Biochemist: The target is the DEK C-terminal domain-containing protein of Mikania micrantha, or possibly one domain of it: MADEHNSEGLGHEEEHLTELQVMVREEVAKAFEATLPTHLDGIKSSLKNFISEEFATFKDEIEKEIKELNDGSQGFS

The starting minibinder is: NNEKKEKKSKKEKLREKRALRIVRIAERLGRKVVKKQEELTGESSAAALFVGYSLVDVILAHLAKNNPKGAKVLKKFAKKYKKKAEKAAELAAQ

Predicted starting complex, target first:
């Protein structure tokens, strides 16, 4: 894709989520929809946005901890 | 006597600490979602804790592919949170 397809996405381009981060975000969103009572449709978008913002605050930390747990002793080797 | 200490090597203790950190992050997410839902609706429902546990569940599925030992440790440390979230969701569905 040449630039960004037309959006002057200044703060949003390069939102390069790893496959793990994408999977986590999707499953958390599915769990959210499963727990939200239907009479709360009017606030659904606000809660989804809040969850996305909270995920952004820890996505790097959580991926680091998963990597450390996976590698254990693999750092230099 | 030596046969008892072989389980808790330094590497194994580090693995447990990392798993606990993952659970801590998940618990914080769930608590924030519960609080935000209450703020927006006036309803207090701990069922939203399940949103936080879903983070653990996805990580468990990912770890099971490449690190079943790590997945087992994480599942063990997340067990109490899982039960709390399931109980809250059950009560909310009454």
């Amino acid at each position: 894709m040449a630039d960004e397809h037309n959006s002057e996405g200044l703060g949003h381009e390069e939102e390069h989520l790893t496959e793990l981060q994408v999977m986590v975000r999707e499953e958390v969103a599915k769990a959210f929809e499963a727990t939200l009572p239907t009479h709360l449709d009017g606030i659904k978008s606000s809660l989804k946005n809040f969850i996305s913002e909270e995920f952004a605050t820890f996505k790097d930390e959580i991926e680091k901890e998963i990597k450390e747990l996976n590698d254990g002793s693999q750092g230099f080797s | 006597n030596n046969e008892k200490k072989e389980k808790k090597s330094k590497k194994e203790k580090l693995r447990e600490k990392r798993a606990l950190r993952i659970v801590r992050i998940a618990e914080r997410l769930g608590r924030k979602v519960v609080k935000k839902q209450e703020e927006l609706t006036g309803e207090s429902s701990a069922a939203a804790l399940f949103v936080g546990y879903s983070l653990v569940d996805v990580i468990l599925a990912h770890l099971a592919k490449n690190n079943p030992k790590g997945a087992k440790v994480l599942k063990k440390f997340a067990k109490k949170y899982k039960k709390k979230a399931e109980k809250a969701a059950e009560l909310a569905a009454q």

Where do they meet?

Structural biologist: On the target's helices. The binder's first helix follows target Ile43 to Leu69, a hydrophobic stripe edged with glutamates, while its second covers target Leu20 to Thr35. All structures and binding changes here are computed, not measured. Each design is compared with its parent, the best so far, and only an improvement replaces it.

Biochemist: What is predicted for binder Val33 to Asp with Leu63 to Thr?

Structural biologist: Decline. Val33 lay against target Ile51, and Leu63 against target Leu69. The variant has no reliable placement, but both substitutions bring polar groups to greasy partners, a plausible cost.

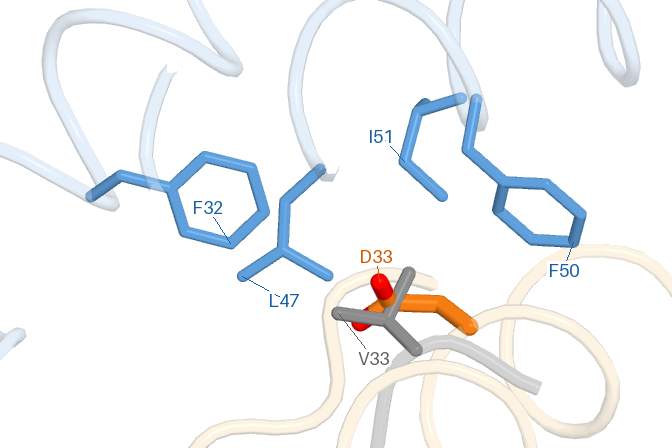
Binder Val33 to Asp near target Leu47, Phe50 and Ile51, with the old side chain gray, the new one orange and target residues blue. In every panel, a dashed line is a polar contact in that particular model; a bond that most other predictions lack is treated as absent in the text.

Biochemist: Is predicted binding diminished by Glu43 to Tyr with Ser54 to Gln?

Structural biologist: Yes, diminished. Glu43, in a loop, only grazed target His39, and Ser54, in the second helix, grazed target Glu27, Val28 and Ala31. With the new pose uncertain, such faint contacts explain little.

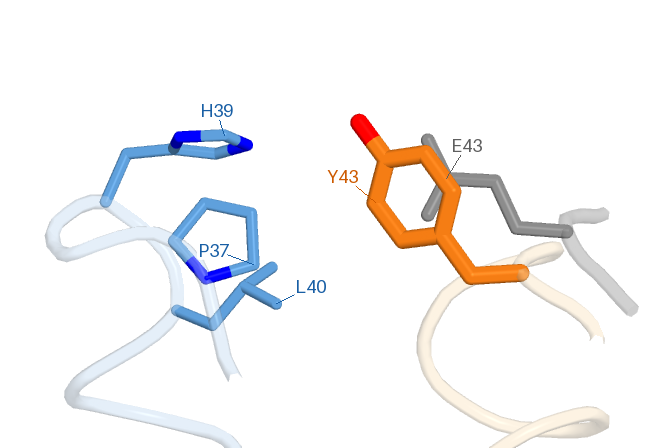
Binder Glu43 to Tyr near target Pro37, His39 and Leu40.

Biochemist: Do Arg15 to Met and Leu29 to Trp make the modelled binder less effective?

Structural biologist: Yes, less effective. In the first helix, Arg15 rested on target Leu69 and Leu29 on target Phe58. Tryptophan may be too bulky there, though no dependable pose shows it.

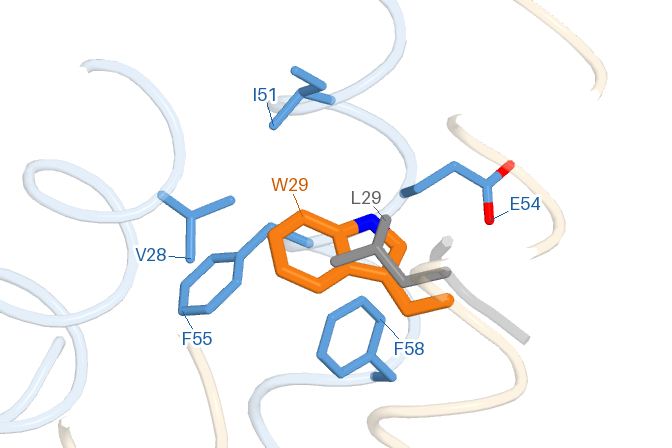
Binder Leu29 to Trp near target Glu54, Phe55 and Phe58.

Biochemist: Is expected binding lower or higher after Leu40 to Gln with Val58 to Leu?

Structural biologist: Lower, with the arrangement unresolved. Binder Leu40 covered target Ile43 and Leu47, which polar glutamine may suit poorly. Val58 fitted against target Met23, Val24 and Glu27, where leucine might be cramped.

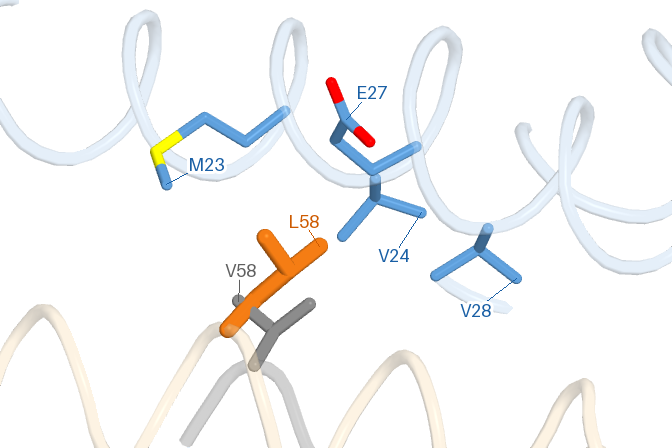
Binder Val58 to Leu near target Met23, Val24 and Glu27.

Biochemist: What is the forecast for Glu43 to Leu with Ser54 to Ala?

Structural biologist: Decline. Both original residues were marginal to the interface, and the variant cannot be placed with confidence, so the cause stays open.

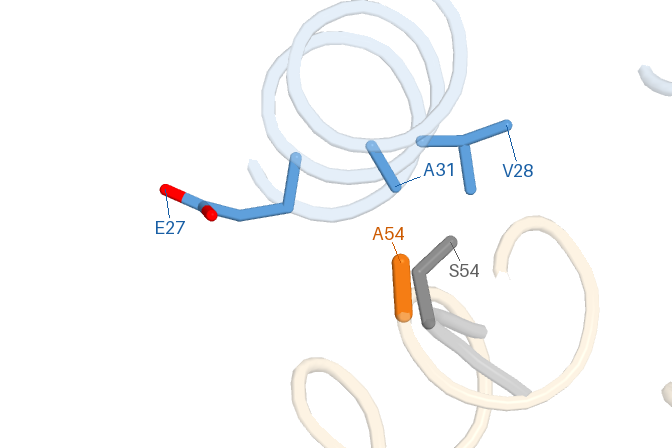
Binder Ser54 to Ala, overlaid on the parent's pose, near target Glu27, Val28 and Ala31.

Biochemist: Do Leu29 to Glu and Ile59 to Val diminish computed binding?

Structural biologist: They do. Leu29 met target Phe58, and Ile59 met target Ile62 and Ile66. The new contacts are unknown, but glutamate could be repelled by nearby target Glu54, and valine offers less hydrophobic surface.

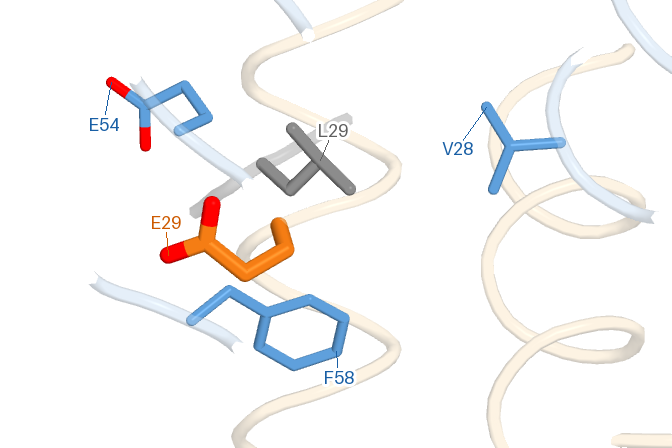
Binder Leu29 to Glu near target Val28, Glu54 and Phe58.

Biochemist: Is the binder predicted to be less effective with Val33 to Ile and His62 to Phe?

Structural biologist: Yes, less effective, and no clear pose emerges. Val33 touched target Ile51, and His62 target Leu20. Both replacements are larger and greasier, so hydrophobic partners alone apparently don't guarantee a fit.

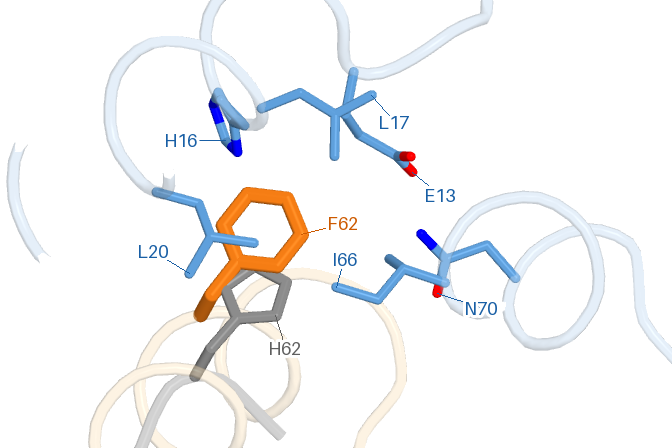
Binder His62 to Phe near target His16, Leu17 and Leu20.

Biochemist: Lower or higher predicted binding for Lys32 to Gly with Glu43 to Trp?

Structural biologist: Much lower. Lys32 lay along target Phe50 and formed a salt bridge with target Glu54. Glycine can do neither and tends to loosen helices. Without a trustworthy pose, though, the loop's tryptophan may share the blame.

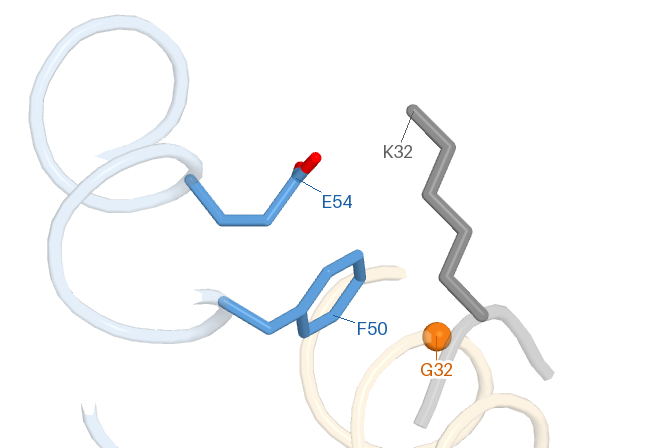
Binder Lys32 to Gly near target Phe50 and Glu54.

Biochemist: Sum up the prediction for Val33 to His with Gln37 to Lys.

Structural biologist: Decline, a steep one. These first-helix residues contacted target Ile51 and Leu47 respectively. The variant's placement is doubtful, but a polar ring and a charge probably sit badly on that hydrophobic stripe.

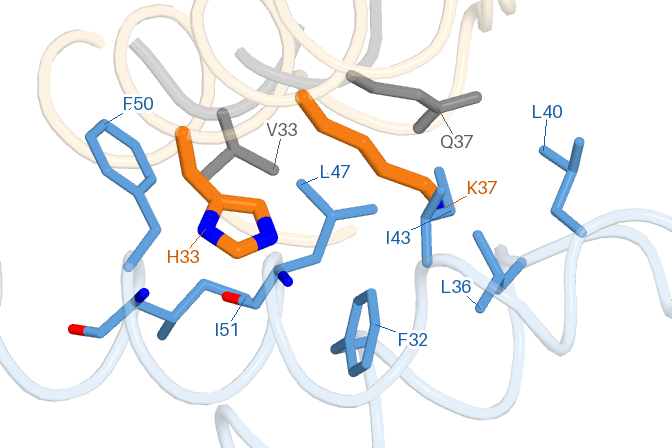
Binder Val33 to His and Gln37 to Lys, overlaid on the parent's pose, near target Leu47, Phe50 and Ile51.

Biochemist: Is modelled binding diminished with Ile25 to Ala and Val58 to Tyr?

Structural biologist: Yes, diminished. Ile25 spanned target Phe58, Glu61 and Ile62, probably beyond alanine's reach, while tyrosine may crowd Val58's place by target Met23 and Val24. No firm pose confirms either idea.

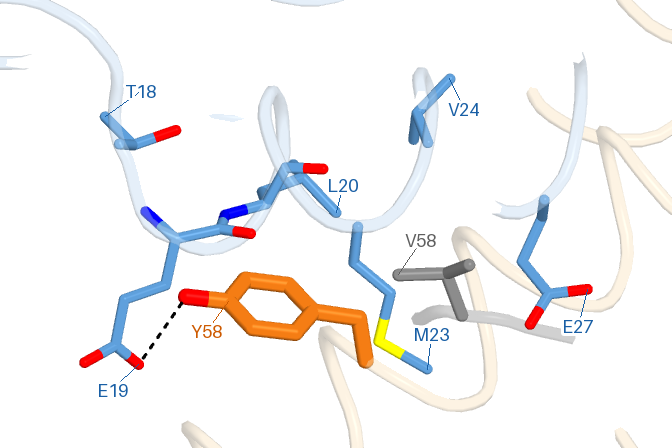
Binder Val58 to Tyr near target Met23, Val24 and Glu27.

Biochemist: Would Phe50 to Leu with Lys69 to Leu be expected to make the binder less effective?

Structural biologist: No, far more effective, and this becomes the parent. Binder Phe50 touched target Thr35; the smaller leucine meets target Ala31. In the third helix, Lys69 had no stable partner, whereas its replacement meets target Leu69 and Asn70. The pose shifts: binder Ala47 reaches target Thr35, and Ile59 trades target Ile62 and Ile66 for Leu20 and Val24. The binder may seat better, but neither substitution can be credited alone.

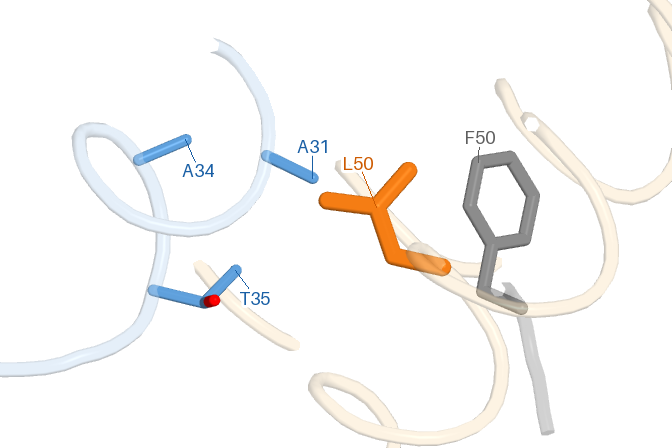
Binder Phe50 to Leu near target Ala31, Ala34 and Thr35.

Biochemist: Is computed binding lower or higher after Ser54 to Thr with Leu55 to Ile?

Structural biologist: Much higher, making this the new parent. Thr54 keeps serine's contact with target Glu27. Leu55 touched target Val24 and Val28; Ile55 touches Val28 and Ile51, bridging two target helices. Binder Val33, Val51 and Val58 gain target Phe50, Val28 and Val24 respectively, although binder Leu40 loses target Ser46. Side chains branching close to the backbone seem to fit this surface well.

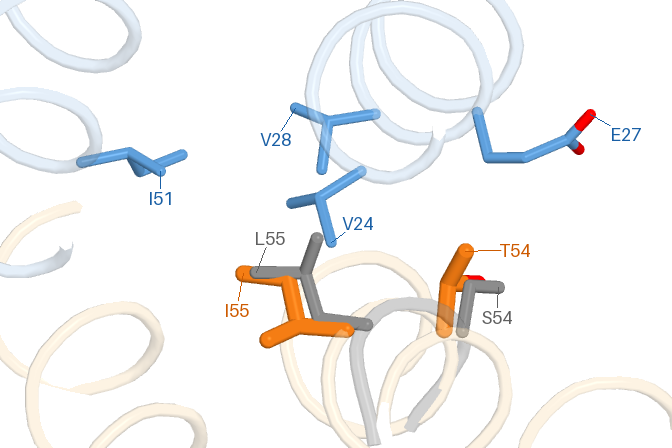
Binder Leu55 to Ile and Ser54 to Thr near target Val24, Glu27, Val28 and Ile51.

Biochemist: What change is predicted for binder Leu69 to Lys with Leu74 to Phe?

Structural biologist: None, essentially, so the parent stays. The leucine at 69 lay on target Leu69 and Ser73. Lysine keeps the first contact and hydrogen-bonds to Ser73 and the backbone of target Asn70. Position 74, previously unengaged, now reaches target Leu69. So leucine at binder 69 seems dispensable, at least alongside Phe74.

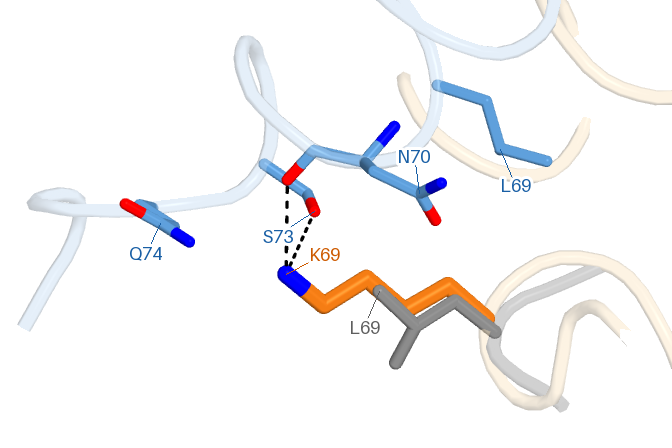
Binder Leu69 to Lys near target Leu69, Asn70 and Ser73.

Biochemist: Do Ile59 to Thr and Asn67 to Gln diminish expected binding?

Structural biologist: No, it is about the same. Threonine keeps target Leu20 and Phe58 but loses Val24. Loop residue 67 moves from target Ile66 to Leu69 and hydrogen-bonds to Asn70, while binder Asn66 loses its hydrogen bond to target His16. Gains and losses may cancel.

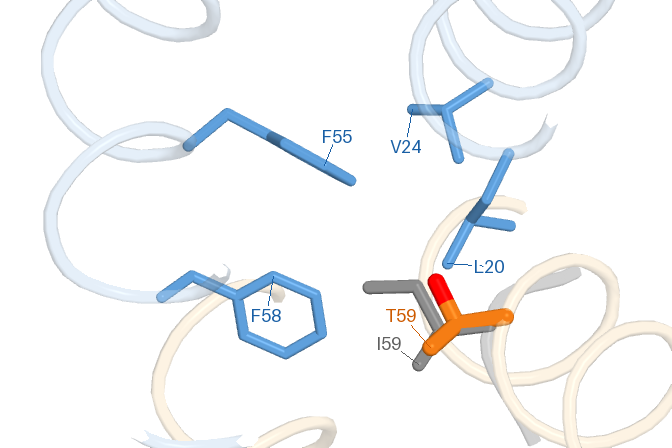
Binder Ile59 to Thr near target Leu20, Val24 and Phe58.

Biochemist: Do Lys11 to Asn and Ile55 to Leu leave the modelled binder less effective?

Structural biologist: Yes, far less. Lys11 only brushed target Gly75 and Phe76, and asparagine has no lasting contact. Leu55 returns to target Val24 and Val28, giving up Ile51, and binder Val33, Leu50 and Val51 each lose packing. This largely mirrors the changes that came with Ile55, which implicates position 55 without isolating it.

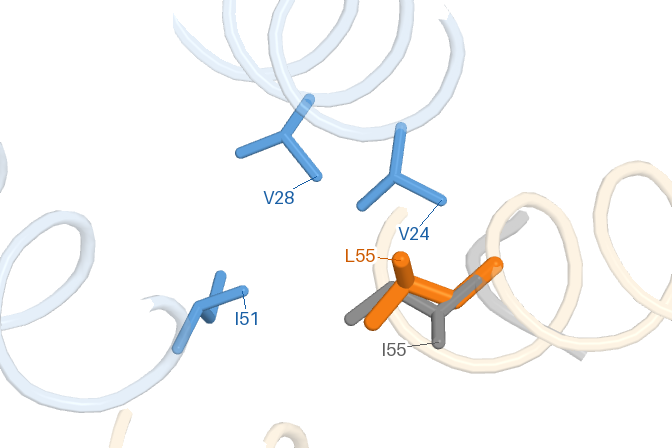
Binder Ile55 to Leu near target Val24, Val28 and Ile51.

Biochemist: Is predicted binding lower or higher with Arg15 to Lys and Ile25 to Lys?

Structural biologist: Neither; essentially the same. Position 15 nearly loses hold of target Leu69. Lys25 keeps isoleucine's contacts with target Phe58, Glu61 and Ile62 and adds Glu65. Its hydrocarbon stem probably stands in for isoleucine, as alanine could not, and its charge suits the acidic surroundings.

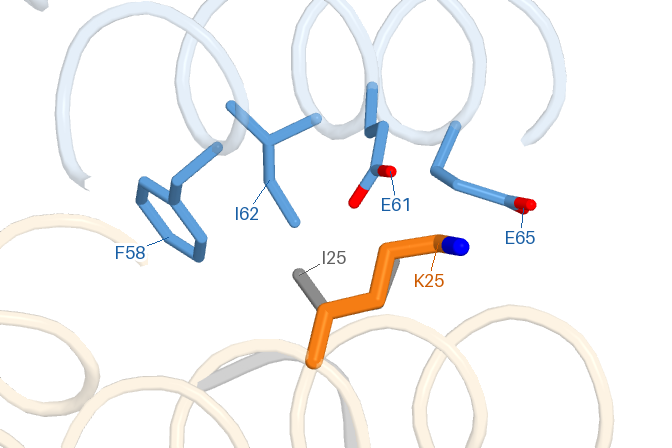
Binder Ile25 to Lys near target Phe58, Glu61, Ile62 and Glu65.

Biochemist: What is the computed verdict on Thr54 to Tyr with Ile59 to Val?

Structural biologist: Decline, and a large one. Tyr54 still meets target Glu27 and even adds a hydrogen bond. But Val59 loses target Val24, binder Val33 loses target Phe50, and Leu29 trades target Glu54 for Phe55. Thr59 also lost Val24 with no net penalty, so I suspect tyrosine's bulk, though the pairing leaves that unproven.

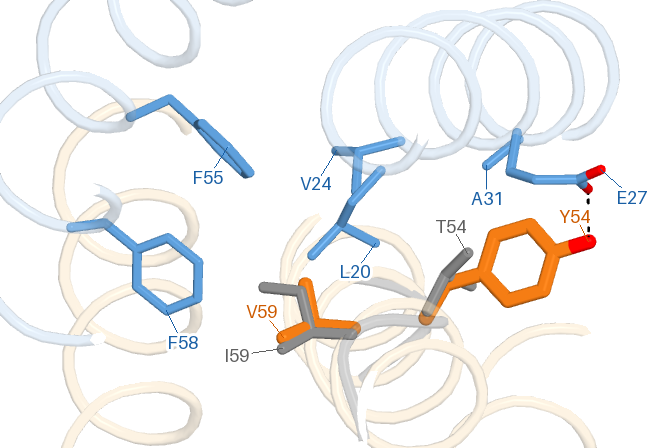
Binder Ile59 to Val and Thr54 to Tyr near target Leu20, Val24, Glu27 and Phe58.

Biochemist: Is modelled binding diminished by Arg28 to Lys with Leu29 to Phe?

Structural biologist: Yes, diminished. Lysine preserves the salt bridge to target Glu61. Phe29 keeps target Glu54 and Phe58 and adds Phe55, and binder Ile22 gains target Ile66, but Leu63 loses target Leu20. The contacts don't clearly explain the drop; the ring may disturb the fit.

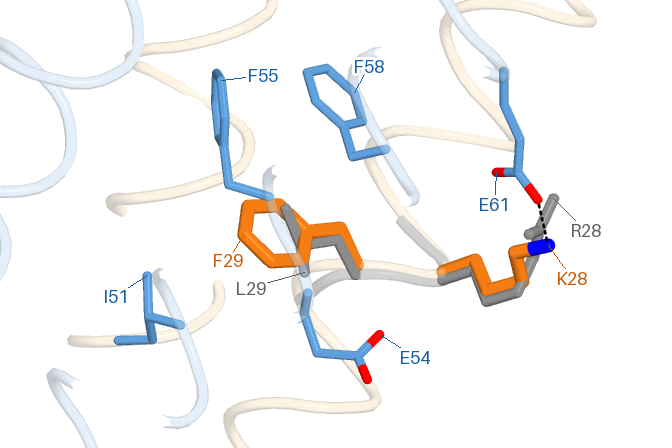
Binder Leu29 to Phe and Arg28 to Lys near target Glu54, Phe55, Phe58 and Glu61.

Biochemist: Which design is best overall?

Structural biologist: The one carrying Phe50 to Leu, Ser54 to Thr, Leu55 to Ile and Lys69 to Leu. It is predicted to bind far better than the start, with a confidently modelled interface: NNEKKEKKSKKEKLREKRALRIVRIAERLGRKVVKKQEELTGESSAAALLVGYTIVDVILAHLAKNNPLGAKVLKKFAKKYKKKAEKAAELAAQ

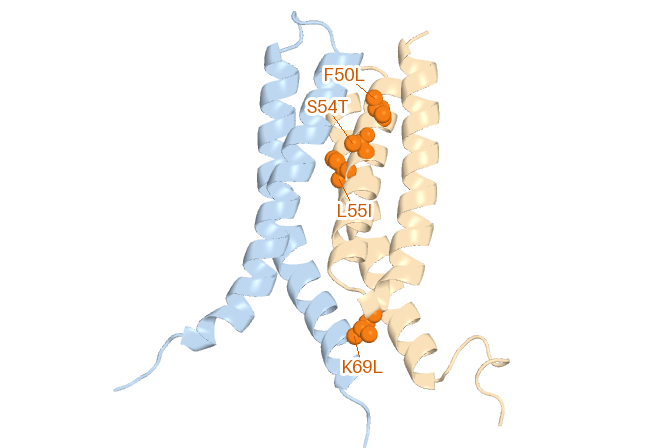
The final complex, with the target pale blue, the binder pale orange and side chains that differ from the start as orange spheres.

Biochemist: What does this target want from a binder?

Structural biologist: The predictions favor compact hydrophobic packing edged with positive charge. In the binder's first helix, Ile22, Leu29, Val33 and Leu40 cover target Ile62, Phe58, Ile51 and Leu47, while Arg21, Arg28 and Lys32 pair with target Glu65, Glu61 and Glu54. In the second, they favor Leu50 on target Ala31, Thr54 on Glu27, Val58 and Ile59 on Val24, and especially Ile55 between Val28 and Ile51. Binder positions 25, 59 and 69 appear to tolerate some polar replacements.

Since substitutions came in pairs, the warnings are inferences: avoid aromatic bulk at binder positions 29, 54 and 58, charged or polar groups at 29, 33 and 40, and stripping the side chain from 25 or 32. An added hydrogen bond or contact is not enough if the surrounding packing suffers.